Researcher: The target is a Streptococcus restriction endonuclease, or possibly one domain of it: MDIGIRADGMTTSDFENFAIEIVKKKFKDNSLHGFKEGKDDGIDGIDDIASPSLVIQAKRWQVTKNHTTAVKLLKEEIDKIALTKEKDGWEADFNYVIITSMGLSPAGLKEIRDYADKIIPNAIPNDDYIIFSSTLTTLSQQKAYRDIFMNYGLLEKDITNVLKNGSIISVVGKTTVEIMEPF

The starting design is a 93-residue minibinder: SEEELEKVLEKALDKFVQVYLKLLLKKIDEKEVDFDEIEKIAMDIVLKEFKDNPYAKDVEEFLEANKETVTILYKNIYDLYREAKEEKEEEEQ

Modelled complex:
Amino acid sequence: MDIGIRADGMTTSDFENFAIEIVKKKFKDNSLHGFKEGKDDGIDGIDDIASPSLVIQAKRWQVTKNHTTAVKLLKEEIDKIALTKEKDGWEADFNYVIITSMGLSPAGLKEIRDYADKIIPNAIPNDDYIIFSSTLTTLSQQKAYRDIFMNYGLLEKDITNVLKNGSIISVVGKTTVEIMEPF
Amino acid sequence: SEEELEKVLEKALDKFVQVYLKLLLKKIDEKEVDFDEIEKIAMDIVLKEFKDNPYAKDVEEFLEANKETVTILYKNIYDLYREAKEEKEEEEQ
């Protein structure tokens, strides 16, 4: 059993690629793909650019990012998706997945859900479509997802290999070593 | 400012993790550990420590957002400790 994951310590590009692999597995959508560079218009992954059924936004943030600011920024990404839907003429319903390295409170989740219900109705049908720190940590312990976490070097087995990188697992690991080392 | 808030949140996370671990260590050899109780006690201690801080509400929201992740991490550490301890006890018999 591994201790946990260092998702918020990744580069933004690596997190986006990792997020695509997680969502492909979770939602069984093998057509989901990313963009190499440039215009995302609130899109980090999509399964069909002309008529999507699934669209994702991935946000790699420091653990200490202001929660109110993060929720506001996610609502702004929802605005961009609504504008892109109108601009590109998406006629069919689609689902929208938000995946982030940071934690979200129950109040923050509700605020994001309520905003999405207003702006892109039916795109986020339940909480399974919002993936955050505790979700990723739980998935890392599941056999179906372990190869994805291993491929991105995200699993931590050794408390003594803690490196400061702004991730929550780095804080837990460093504190555990510091408190226990004198003994 | 944002910089001040980030420093306060780092201190709050650091304190929460420290308190959590110290509470867990007191119970580490028990047959069952109530992680919900440890999480709540650690939350109460840290929130009381920050109650007069200008950013107290931000600290509360931040810890509410992250306490579950910390609990999962310490459950995993506890499970590894238990596996290692049980393995040694079987070898000694």

How does it sit?

Modeller: On its first and third helices. In helix 1, Leu5 and Leu9 meet target Asn66 and Thr64, while Val17, Gln18, Leu21, Lys22 and Leu25 line the target helix bearing Val172, Thr175, Thr176 and Ile179. Helix 3 runs from target His67 and Ser105 past Ser134 and Thr137 to Val172. All structures and effects here are computed predictions, with no experiment to confirm them.

Researcher: What does I72Q do, in binder helix 3?

Modeller: The predicted effect is strongly negative. Ile72 rests against target Ser134 and Thr137, whereas the mutant has no reliable placement. A branched, nonpolar side chain probably fits there better than a flexible amide.

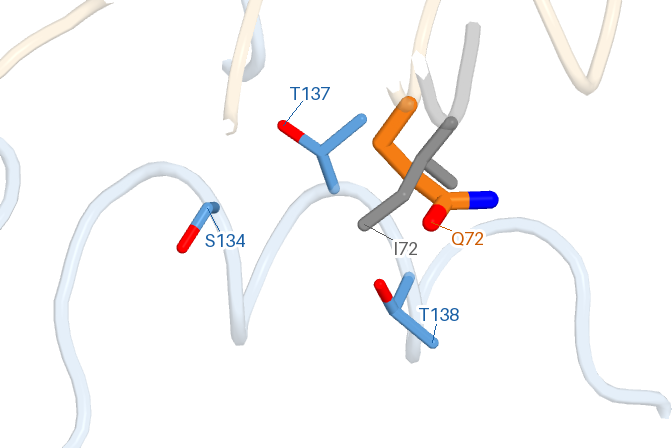
I72Q beside target Ser134, Thr137 and Thr138, with the old side chain gray, the new one orange and target residues blue. The close-ups each come from a single predicted structure, whose polar contacts are dashed; the text counts only contacts that most of the models share.

Researcher: And F62M, in the same helix?

Modeller: Predicted binding is about unchanged. Phe62 lies against target Val63 and Thr64, which methionine only grazes. The binder shifts, trading contacts elsewhere, so the ring seems dispensable.

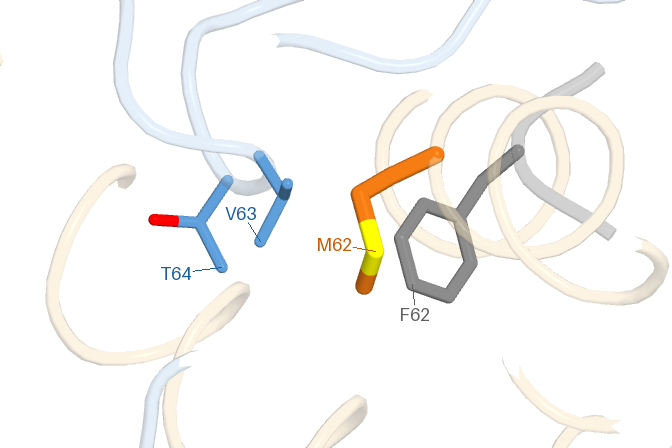
F62M beside target Val63 and Thr64.

Researcher: What about its neighbour, with E61K?

Modeller: That is predicted to weaken binding greatly. Glu61 hydrogen-bonds to target His67 and Ser105, and with lysine no dependable complex emerges. Lysine reverses the charge and cannot accept hydrogen bonds, which may explain it.

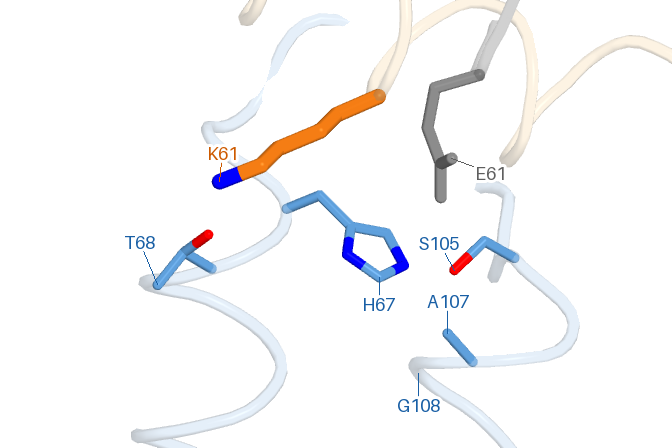
E61K near target His67, Thr68 and Ser105.

Researcher: How does A65M fare, a turn further along?

Modeller: Its predicted effect is severely negative. Ala65 nestles against the target loop of Gly103, Leu104 and Ser105. The mutant finds no clear position, suggesting too little room for methionine.

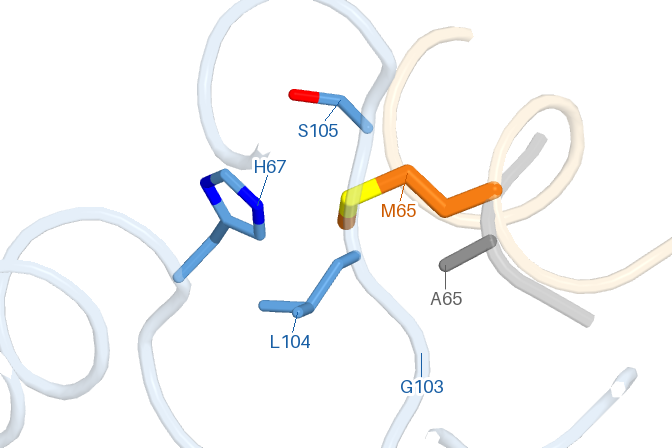
A65M near target His67, Gly103, Leu104 and Ser105.

Researcher: Take D14Y, L21F and T69Y together.

Modeller: They are predicted to weaken binding sharply, leaving the arrangement uncertain. In the parent sequence, Asp14 has no steady partner, Leu21 touches target Thr175, Thr176 and Ile179, and Thr69 hydrogen-bonds to Ser133 and the Ser134 backbone. The rings may crowd the interface, but none can be singled out.

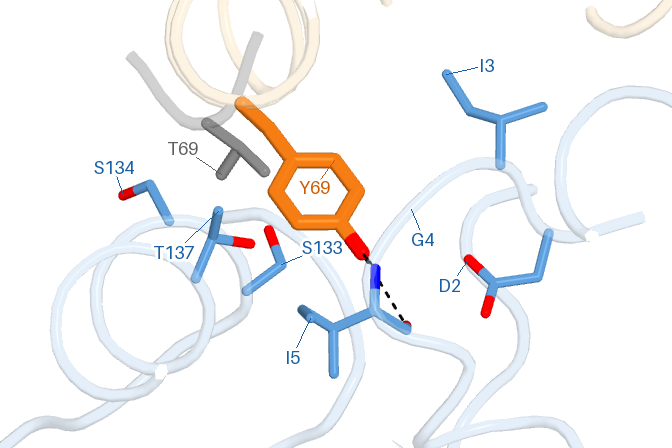
T69Y near target Ile3, Ser133, Ser134 and Thr137.

Researcher: What about E10Q, N76G and R82Q?

Modeller: The predicted effect is neutral. Gln10 sits closer against target Thr64 than glutamate does, Gly76 keeps a faint touch on Gln141 but loses Met1, and position 82 has no steady contact either way. The binder shifts, exchanging helix 1 contacts.

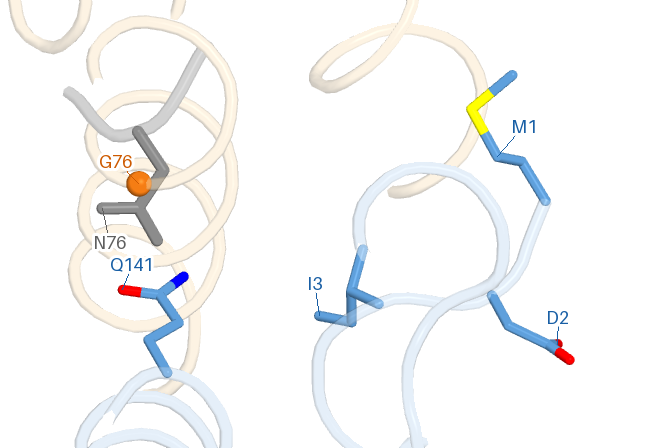
N76G near target Met1, Asp2, Ile3 and Gln141.

Researcher: And E2Y, E61Y and Y74W?

Modeller: Binding is predicted to weaken drastically, with no trustworthy placement. Binder Glu2 has no steady partner, but the mutant also replaces Glu61 and Tyr74, which touches target Val172 and hydrogen-bonds to Thr176. Either loss could matter.

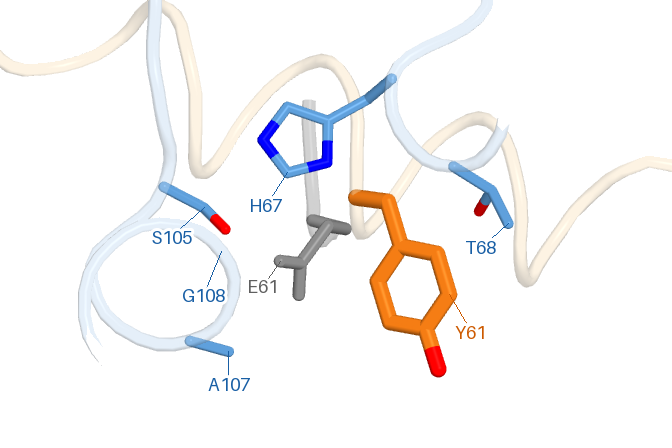
E61Y near target His67, Thr68 and Ser105.

Researcher: How about L9K, E61D and V70L?

Modeller: The predicted effect is very negative, and the complex is unresolved. Leu9 normally meets target Thr64, while Val70 has no lasting contact. Aspartate keeps Glu61's charge but may fall short of His67 and Ser105, though the other mutations could be responsible.

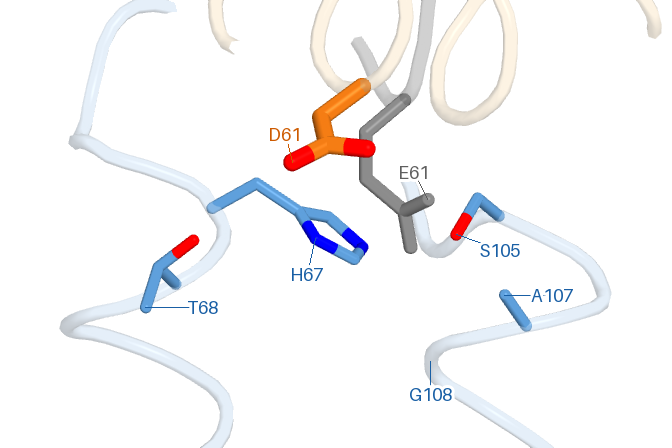
E61D near target His67, Thr68 and Ser105.

Researcher: What does L9N do alone, in helix 1?

Modeller: It is predicted to strengthen binding. Asn9 keeps leucine's contact with target Thr64 and adds a hydrogen bond to its backbone, so a short amide seems to suit this loop. The binder also shifts, gaining contacts at target Lys65, His67 and Thr69 and losing some at Val172 and Thr175. This becomes the parent sequence.

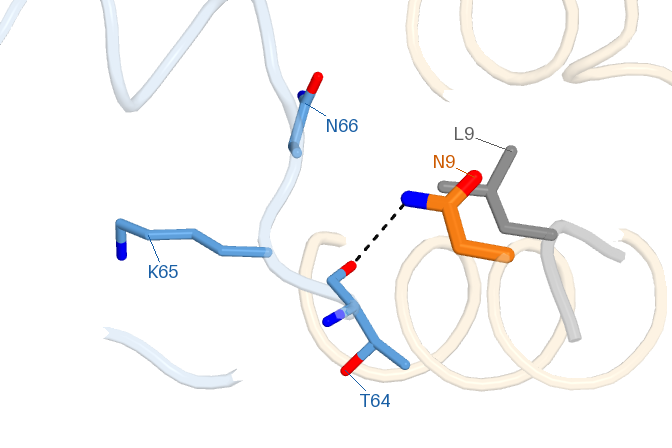
L9N beside target Thr64, Lys65 and Asn66.

Researcher: From there, what about Q18G, I72V and L73M?

Modeller: The predicted effect is negative. Gly18 gives up glutamine's contact with target Ile179, and Val72 keeps Thr137 but loses Ser134. Met73 reaches Ile3, where leucine only brushes Gly4. The smaller residues may cost more than methionine adds, and glycine can also loosen a helix.

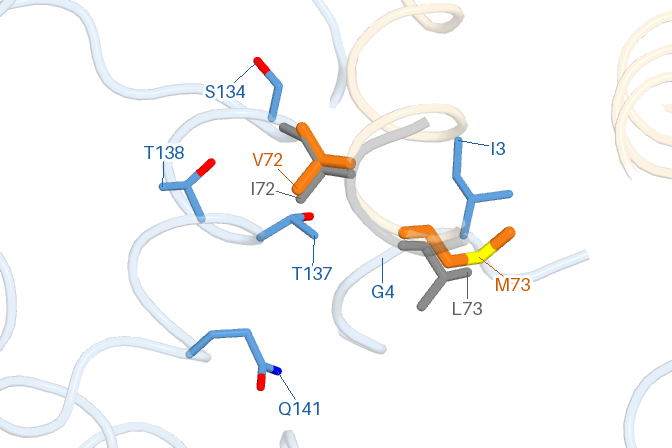
I72V and L73M near target Ile3, Gly4, Ser134 and Thr137.

Researcher: And E6Y, L13G and D58P?

Modeller: This mutant is predicted to weaken binding heavily and has no settled placement. In the parent sequence, Glu6 meets target Thr64 and Lys65, Leu13 meets Ile3, and Asp58 skims Asn66 and Thr68. Lost contacts could be the cause, as could glycine and proline disturbing the helices.

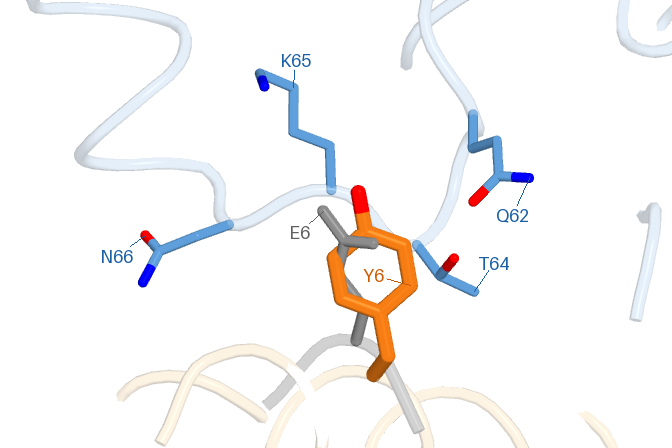
E6Y near target Gln62, Thr64, Lys65 and Asn66.

Researcher: What comes of E10Q, L73Y and K88Q?

Modeller: The predicted effect is positive. Where Leu73 only brushes target Gly4, Tyr73 lies across Asp2, Ile3, Gly4 and Thr137 and hydrogen-bonds to Asp2. Binder Tyr74 also gains a bond to the Asp2 backbone. Position 10 still meets Thr64 and position 88 has no steady partner, so the broad ring with its hydroxyl is the likeliest contributor, though it isn't isolated. All three carry forward.

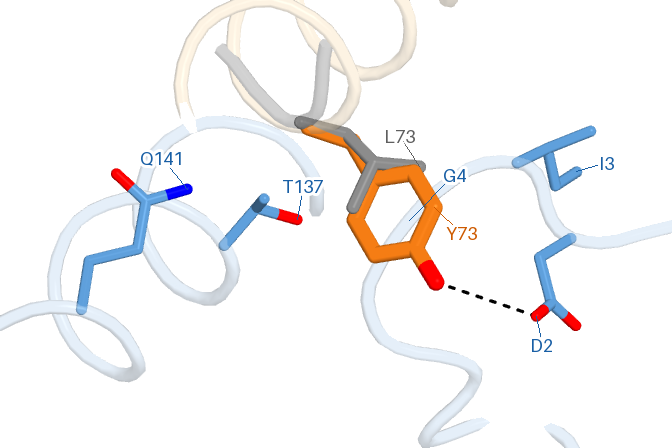
L73Y near target Asp2, Ile3, Gly4 and Thr137.

Researcher: Then E64D, I77L and A84V, all in helix 3?

Modeller: Predicted binding stays about level. Asp64, like glutamate, skims target Ser105 and Pro106. Leu77 meets Ile159 instead of grazing Ile168, and Val84 loses alanine's faint touch on Gly166. Tyr73's bond to Asp2 disappears, so gains and losses may cancel.

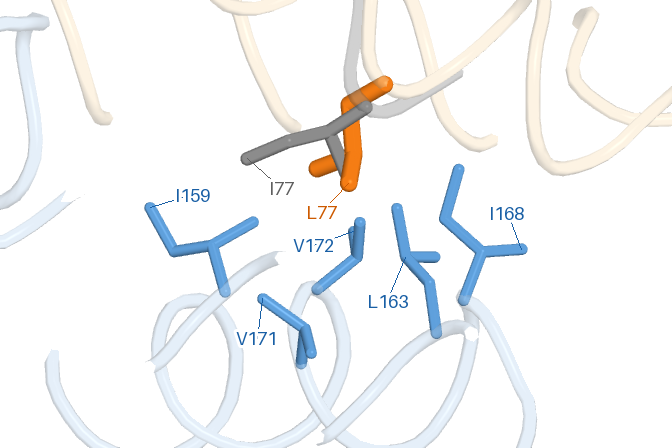
I77L near target Ile159, Leu163 and Ile168.

Researcher: What about L25F, T69S and I77L?

Modeller: There is little predicted change. The binder shifts, and Phe25 only grazes target Ile168, whereas Leu25 rests on Thr176. Leu77 sits closer against Ile168. Ser69 swaps threonine's hydrogen bonds to Ser133 and Ser134 for bonds to Thr137 and the Ile3 backbone, so a small hydroxyl residue appears to serve either way.

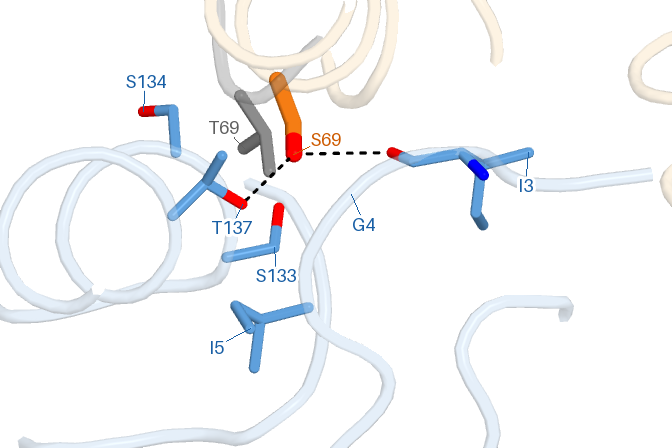
T69S near target Ile3, Ser133, Ser134 and Thr137.

Researcher: And E61A, F62W and A65F?

Modeller: They are predicted to weaken binding profoundly, with no credible complex. Alanine cannot make Glu61's side-chain hydrogen bonds, and tryptophan adds bulk where Phe62 meets target Thr64. Ala65 lies close enough for a backbone hydrogen bond with target Leu104, so phenylalanine probably doesn't fit, though the causes can't be separated.

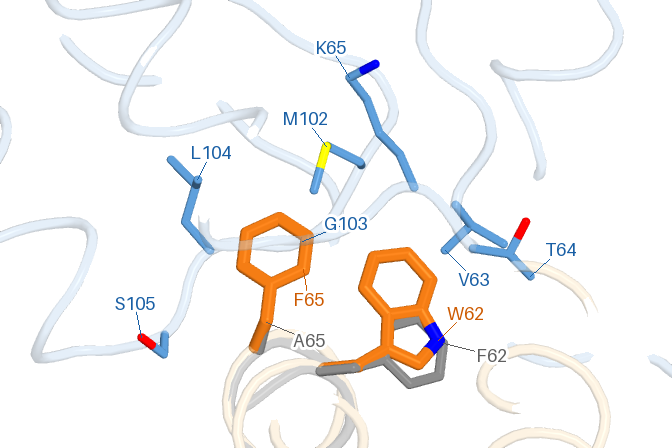
A65F and F62W, overlaid on the parent sequence's pose, near target Val63, Thr64, Gly103, Leu104 and Ser105.

Researcher: How do F62M, L80E and A84V fare?

Modeller: Together they are predicted to strengthen binding. Glu80 trades leucine's contact with target Leu163 for a hydrogen bond to Thr160, while Val84 moves from alanine's faint Gly166 contact onto Leu163 and Lys164. Met62 merely skims the loop around Thr64, which Phe62 rests on. F62M and A84V each appear in neutral mutants, so Glu80 or the combination may be what helps. Glu61 loses its bonds to His67 and Ser105, so those particular partners seem replaceable. This is the new parent sequence.

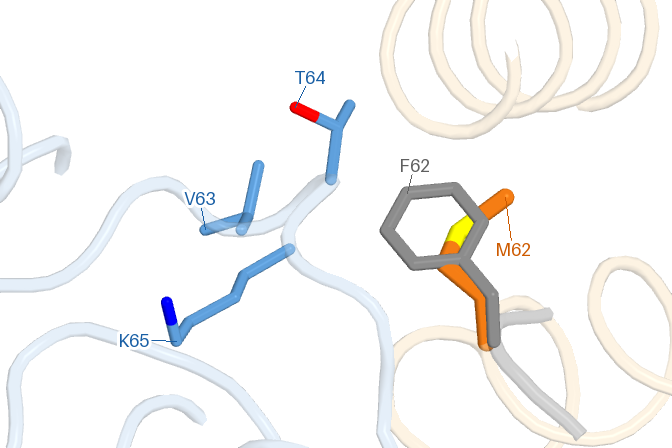
F62M near target Val63, Thr64 and Lys65.

Researcher: And Q18E, E64D and E91K?

Modeller: The predicted effect is negligible. Glu18 touches target Met1 and Ile179 just as glutamine does, Asp64 still skims Ser105 and Pro106, and position 91 has no steady contact. The parent sequence stays.

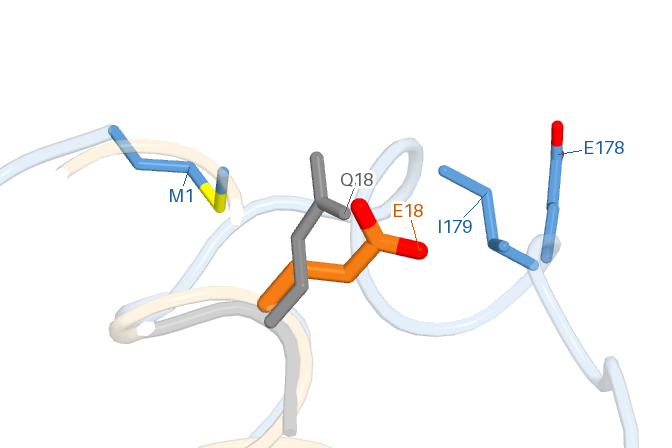
Q18E near target Met1, Glu178 and Ile179.

Researcher: Which design comes out best overall?

Modeller: The one carrying L9N, E10Q, F62M, L73Y, L80E, A84V and K88Q. Its modelled interface is confident, and it is predicted to bind far more strongly than the start: SEEELEKVNQKALDKFVQVYLKLLLKKIDEKEVDFDEIEKIAMDIVLKEFKDNPYAKDVEEMLEANKETVTIYYKNIYDEYREVKEEQEEEEQ

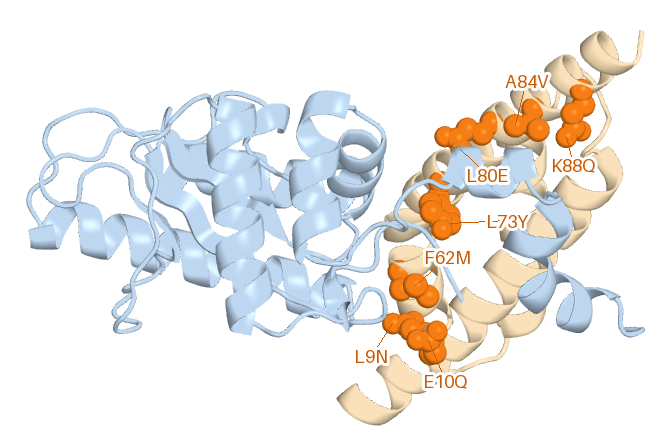
The final complex, with the target pale blue, the binder pale orange and side chains that differ from the start as orange spheres.

Researcher: So what does this target want from a binder?

Modeller: The predictions favor a close-fitting helix 3: glutamate at 61, finally bonded to target Thr68, a tiny residue at 65 against Gly103 to Ser105, a small hydroxyl at 69 near Ser133 and Ser134, and isoleucine at 72 against Ser134 and Thr137. In helix 1, they favor asparagine at 9 for the target's Thr64 backbone, and keep nonpolar Leu13, Val17 and Leu21 against Ile3 and the helix bearing Val172 and Ile179. Tyr73 over target Asp2 to Gly4, Glu80 at Thr160 and Val84 on Leu163 are favored too, but only as parts of combinations.

They argue against lysine at 61, bulk at 65 and glutamine at 72. Less directly, they discourage other replacements of Glu61, a ring at 69, and glycine or proline at helical positions 13, 18 and 58.